# Minibinder design against a DUF995 domain-containing protein from Hyphomicrobiales

Target sequence: MKHSIRDGGRAMSARYRQAAALLALGATLAGPAVAASMPEGELPGGTRVMTPAEIYTLYRDKDWRWSDGAGRMESRDRRFTARVDGENGRAWAEGRWRITWSGRMCLDASWHLDQGVFPNKTCFSHRIGDGTIYQKREPDGVWYVFRHAGGRKSDEARKLVSIEKPTAKTDDPTLASPVTQSPTQ

Starting binder sequence: NDELKDSTSPLDLYMVDQLYGIMYSMSKPASVKDLEKQLEKSIEKVKEYAKKHGYSEEKLEKAIKYMKKQFPTLVEIYQEGDLEFDEIGYEKYA

All structures and binding outcomes here were computed, with no affinity measurements behind them.

1. The first variant made the binder edits T8N/E84D. Thr8 had touched target Gly46 and Arg48, and Glu84 had formed backbone hydrogen bonds with target Ile99 and Trp101. The pair was predicted to bind better and was kept. In a shifted pose, Asn8 still bonded to Gly46, while Asp84 retained the Ile99 bond, touched target Thr100 and formed a salt bridge with target Lys121. Binder Glu80 also reached target Arg78. The added charge pairs may have helped, but neither edit could be credited alone.

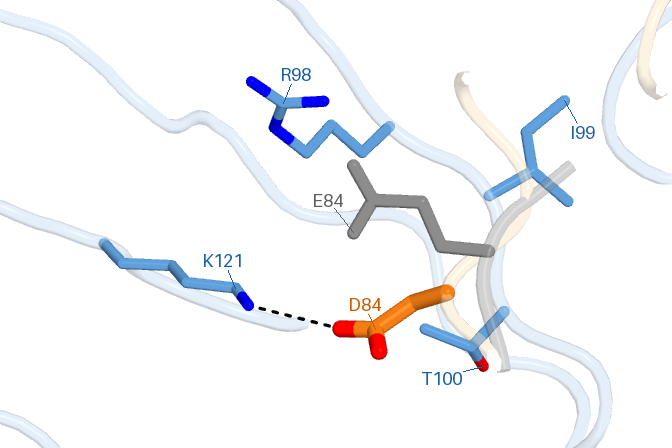
E84D is shown with the old side chain in gray, the new one in orange, and target Arg98, Ile99, Thr100 and Lys121 in blue. In every panel, a dashed line is a polar contact in that particular model; only those that persist from model to model count as bonds in the text.

2. N8S/E87N changed Asn8, bonded to the backbone of target Gly46, and Glu87, a loop residue without a steady partner. This variant underperformed the best design so far in silico. Ser8 bonded to target Asp130 instead, and Asn87 remained free. The shorter serine may have been less able to reach the target backbone.

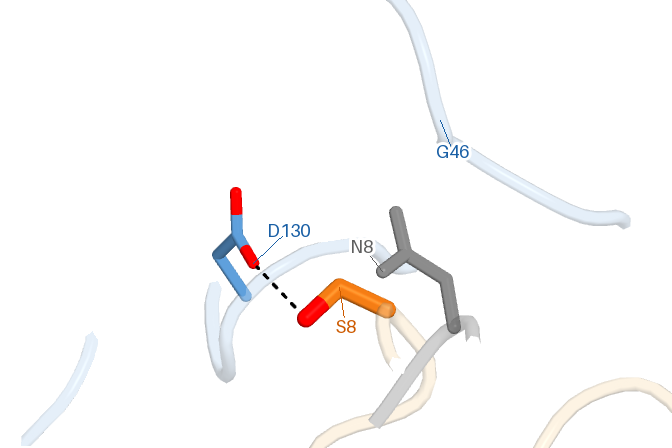
N8S is shown beside target Gly46 and Asp130.

3. In E80F/D82E/L83I, the original Glu80 had paired with target Arg78, Asp82 with target Arg78, Arg96 and Arg98, and Leu83 had rested on target Pro52. Binding was predicted to be worse. Phe80 lay against Arg78, Glu82 bridged only to Arg78, and Ile83 moved to target Trp101. Thinner charge pairing with the arginine cluster was a plausible cause.

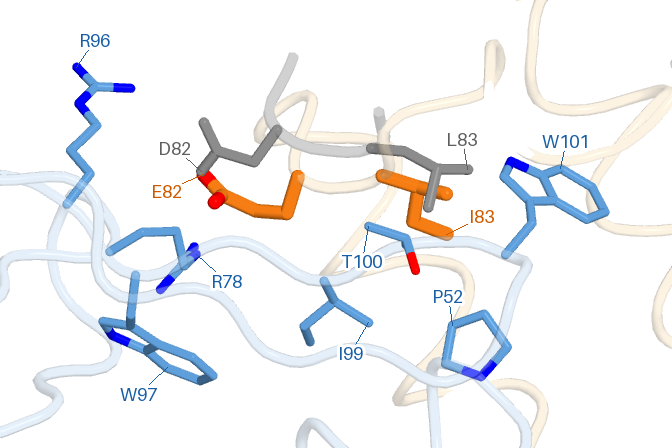
D82E and L83I are shown with target residues including Pro52, Arg78, Arg96 and Trp101.

4. L13A/Q70Y/G89E replaced Leu13, which lay against target Arg48, Gln70, which hydrogen-bonded to target Thr51 and touched Ala53, and Gly89, which had no steady contact. The combination was predicted to be very harmful. No reliable complex emerged, so lost packing at position 13 and crowding by tyrosine at 70 remained guesses.

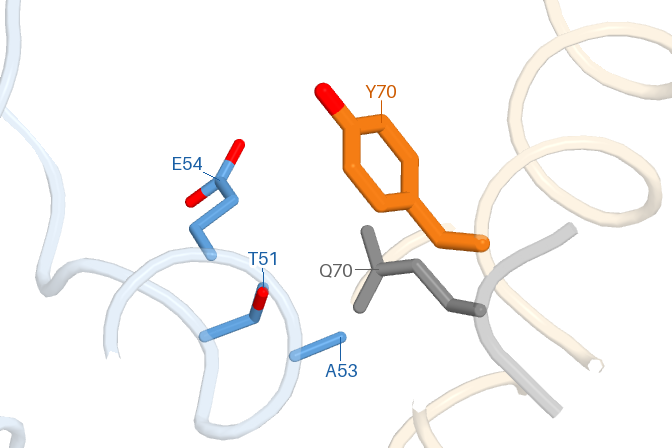
Q70Y is shown near target Thr51, Ala53 and Glu54.

5. Y66R replaced a helix 4 tyrosine that both lay against and hydrogen-bonded to target Glu54. The variant was predicted to bind far worse. Despite its complementary charge, Arg66 found no stable partner, and binder Glu76 lost its bond to target Tyr56. The ring probably supplied packing and a well-placed hydroxyl that a flexible arginine could not replace.

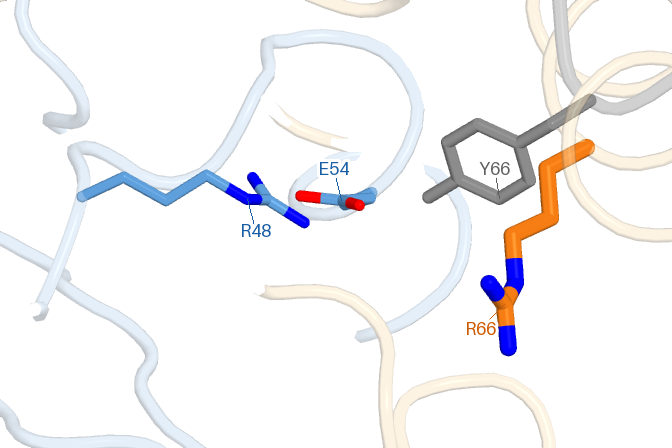
Y66R is shown with target Arg48 and Glu54.

6. Y66R/L83F/E87S changed the same tyrosine at target Glu54, together with Leu83 on target Pro52 and the unengaged Glu87. It underperformed by a wide margin in silico, and its placement was uncertain. Since Y66R alone had caused a large loss, little could be learned about the other edits.

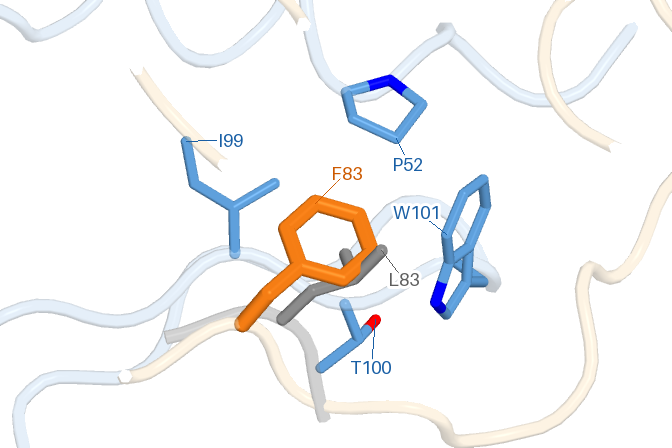
L83F is shown among target Pro52, Ile99, Thr100 and Trp101.

7. Y20M exchanged a helix 2 tyrosine that sat against target Thr51 and Trp101. The edit was predicted to be harmful. Met20 touched target Pro52 and Trp101, but binder Gln70 and Asp84 lost their packing on target Ala53 and Thr100, respectively. A broad, rigid ring may have seated the binder better.

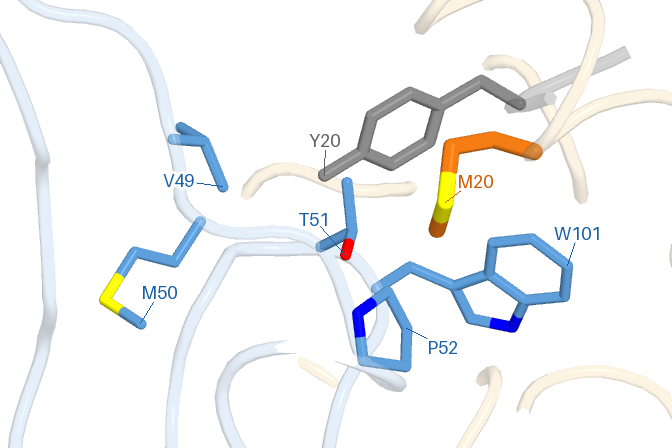
Y20M is shown with target Val49 through Pro52 and Trp101.

8. I77F/D84F altered Ile77, which touched target Pro52 and Tyr56, and Asp84, which engaged target Ile99, Thr100 and Lys121. The pair was predicted to bind worse. Phe77 added contacts with target Arg78 and Ile99, while Phe84 touched target Arg98 and bonded through its backbone to Trp101. The extra packing apparently did not repay the lost Lys121 salt bridge and Ile99 backbone bond.

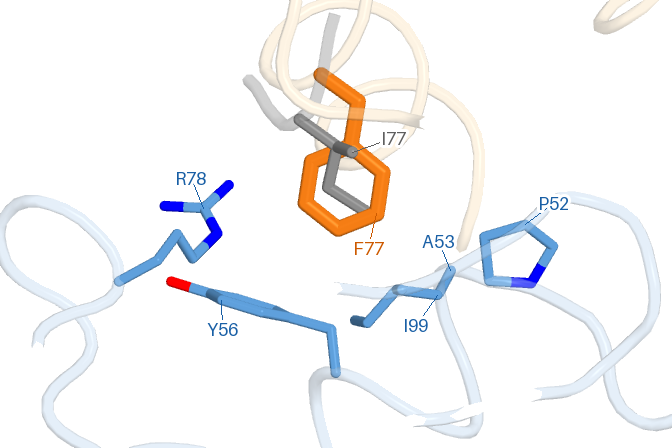
I77F is shown with target Pro52, Ala53, Tyr56, Arg78 and Ile99.

9. L4N put a polar amide in place of a helix 1 leucine that contacted target Glu54, Ile128 and Ile133. It underperformed in silico. Asn4 made no lasting contact, the pose shifted, and several contacts along binder helix 4 disappeared. Leucine had probably steadied this end of the binder against the two isoleucines.

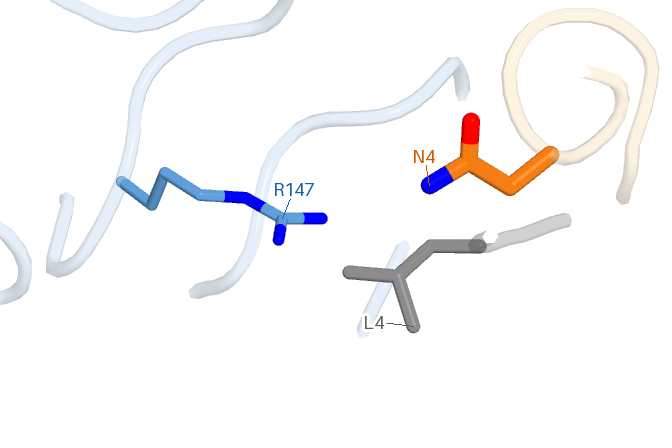
L4N is shown near target Arg147, with the old binder laid onto the new pose.

10. K5E reversed the charge of Lys5, a helix 1 residue with no steady target contact. Predicted binding was far worse, and no dependable pose was found. The contacts did not explain this, although repulsion from nearby target Glu54 was one possibility.

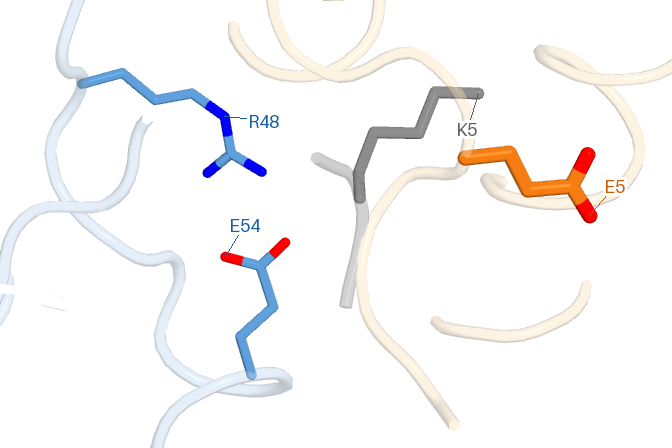
K5E is shown near target Arg48 and Glu54, with the variant laid onto the earlier pose.

11. D12G/Y14F/E87N changed two helix 2 residues and one loop residue, none in regular contact with the target. The variant greatly outperformed the best design so far in silico, and all three edits were carried forward. The new residues also stayed unengaged, but binder Asn8 gained a bond to the backbone of target Asp130. Removing two negative charges or adjusting helix 2 may have helped indirectly, though the contacts left the size of the gain unexplained.

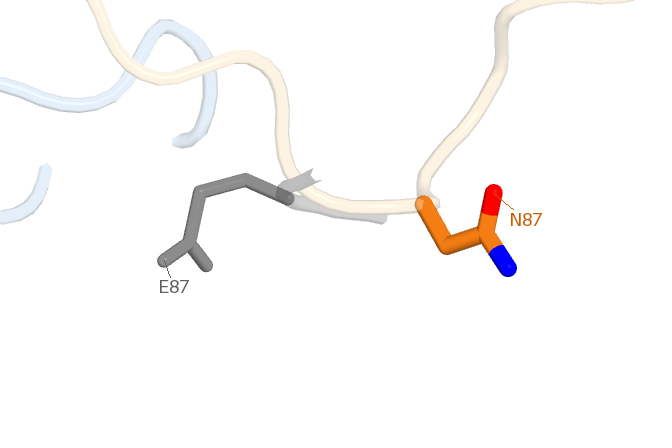
E87N is shown with the old binder laid onto the new pose and no target residue close enough to draw.

12. L4H/N8I/Q70A came next. Leu4 now only grazed the target, Asn8 bonded to the backbones of target Gly46, Ile128 and Asp130, and Gln70 engaged target Thr51 and Ala53. Together the edits were predicted to be very harmful, leaving no well-defined complex. Isoleucine's inability to form side-chain hydrogen bonds was a likely factor, as was losing the Gln70 amide.

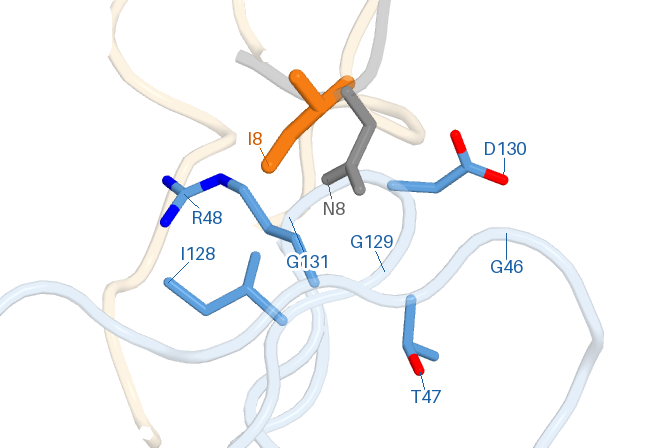
N8I is shown on the earlier pose, near target Gly46 through Arg48 and Ile128 through Gly131.

13. D82K replaced the loop aspartate that formed salt bridges with target Arg78 and Arg96. This single edit was predicted to make binding far worse. The binder could not be placed reliably, probably because lysine turned attraction to the arginines into repulsion.

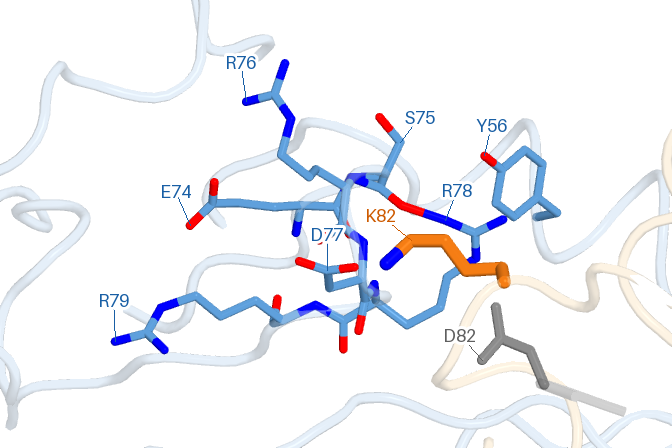
D82K is shown on the earlier pose, near target Tyr56 and Glu74 through Arg79.

14. L4S/V16L/D84E changed the lightly touching Leu4, Val16 on target Arg48 and Thr51, and Asp84, which touched target Thr100 and shared backbone bonds with Ile99 and Trp101. It underperformed heavily in silico. Ser4 and Leu16 kept similar contacts, while Glu84 retained the backbone bonds, left Thr100 and bridged to target Arg98 and Lys121. Binder Asn8 and Tyr20 lost their bonds to the backbones of target Asp130 and Trp101, respectively, which may have outweighed the new salt bridges.

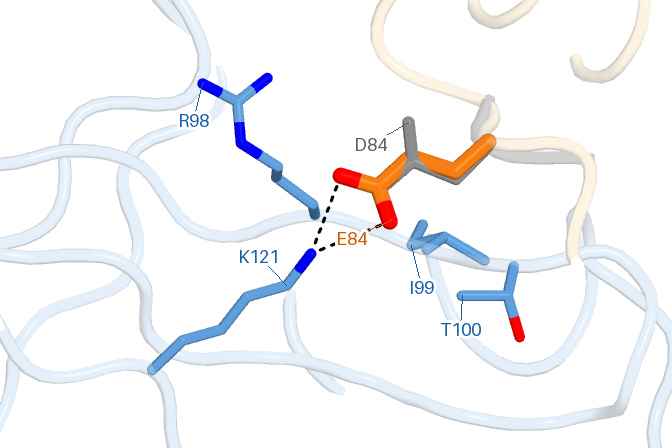
D84E is shown with target Arg98, Ile99, Thr100 and Lys121.

15. N8R/M23L replaced Asn8, bonded to target Gly46, Ile128 and Asp130, and Met23, which lay against target Pro52 and Trp101. The variant was predicted to bind far worse and yielded no trustworthy pose. Arginine may have been too long for the asparagine's site, or branched leucine may have fitted poorly against the two rings.

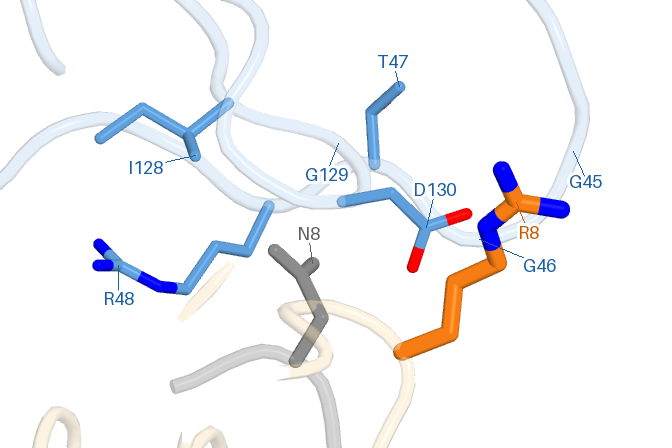
N8R is shown on the earlier pose, near target Gly45 through Arg48 and Ile128 through Asp130.

16. S7V/I77K altered Ser7, hydrogen-bonded to target Arg48, and Ile77, seated on target Pro52 and Tyr56. The pair was predicted to be very harmful, with no settled binding arrangement. Valine lacked the bonding hydroxyl, and lysine brought charge to a nonpolar patch near target Arg78, so either could have been responsible.

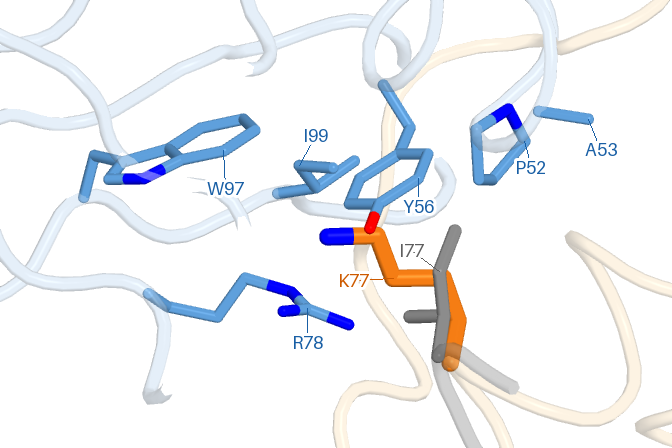
I77K is shown on the earlier pose, with target residues including Pro52, Tyr56 and Arg78.

17. P29G replaced a loop proline that had no steady target contact. It was predicted to be helpful and was kept. Gly29 likewise stayed clear of the target, and the only added contact was binder Asp86 against target Thr100. A more flexible loop may have let the helices settle, but the contacts offered little explanation.

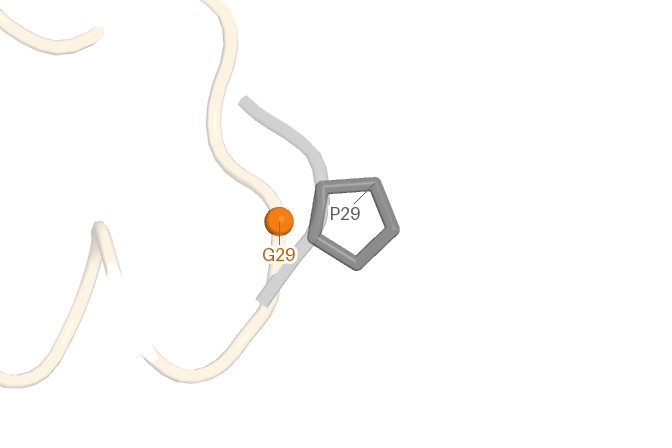
P29G is shown with the old binder laid onto the new pose and no target residue within drawing range.

The best design overall was variant 17, which carried T8N/D12G/Y14F/P29G/E84D/E87N and was predicted to bind far better than the starting design.

Final binder sequence: NDELKDSNSPLGLFMVDQLYGIMYSMSKGASVKDLEKQLEKSIEKVKEYAKKHGYSEEKLEKAIKYMKKQFPTLVEIYQEGDLDFDNIGYEKYA

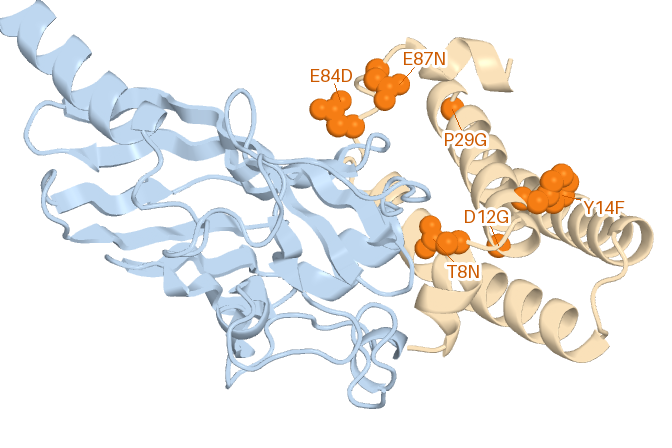
The final complex is shown with the target in pale blue, the binder in pale orange, and side chains that differ from the start as orange spheres.

The predictions favored a binder that covered target Pro52, Ala53, Tyr56 and Trp101 with nonpolar and aromatic side chains. Binder Tyr20, Met23, Tyr24, Leu83, Phe85 and Tyr90 gathered around the tryptophan, while Thr73, Leu74 and Ile77 covered the helical part of the patch. Single edits supported tyrosine at binder position 20, tyrosine at 66 against target Glu54, leucine at 4 and lysine at 5.

Around that patch, the predictions favored short, well-placed polar groups: aspartate at binder position 82 facing target Arg78 and Arg96, aspartate at 84 with its backbone paired to target Ile99 and Trp101, and asparagine at 8 bonding to target loop backbones. The evidence for positions 8 and 84 came only from combined edits, as did that for keeping the hydrogen bonds of binder Ser7 and Gln70. Changes away from the interface also brought predicted gains.

The predictions disfavored reversing the charge at binder positions 5 or 82, swapping the tyrosines at 20 or 66 for flexible side chains, and adding bulk or salt bridges at the expense of hydrogen bonds to the target backbone.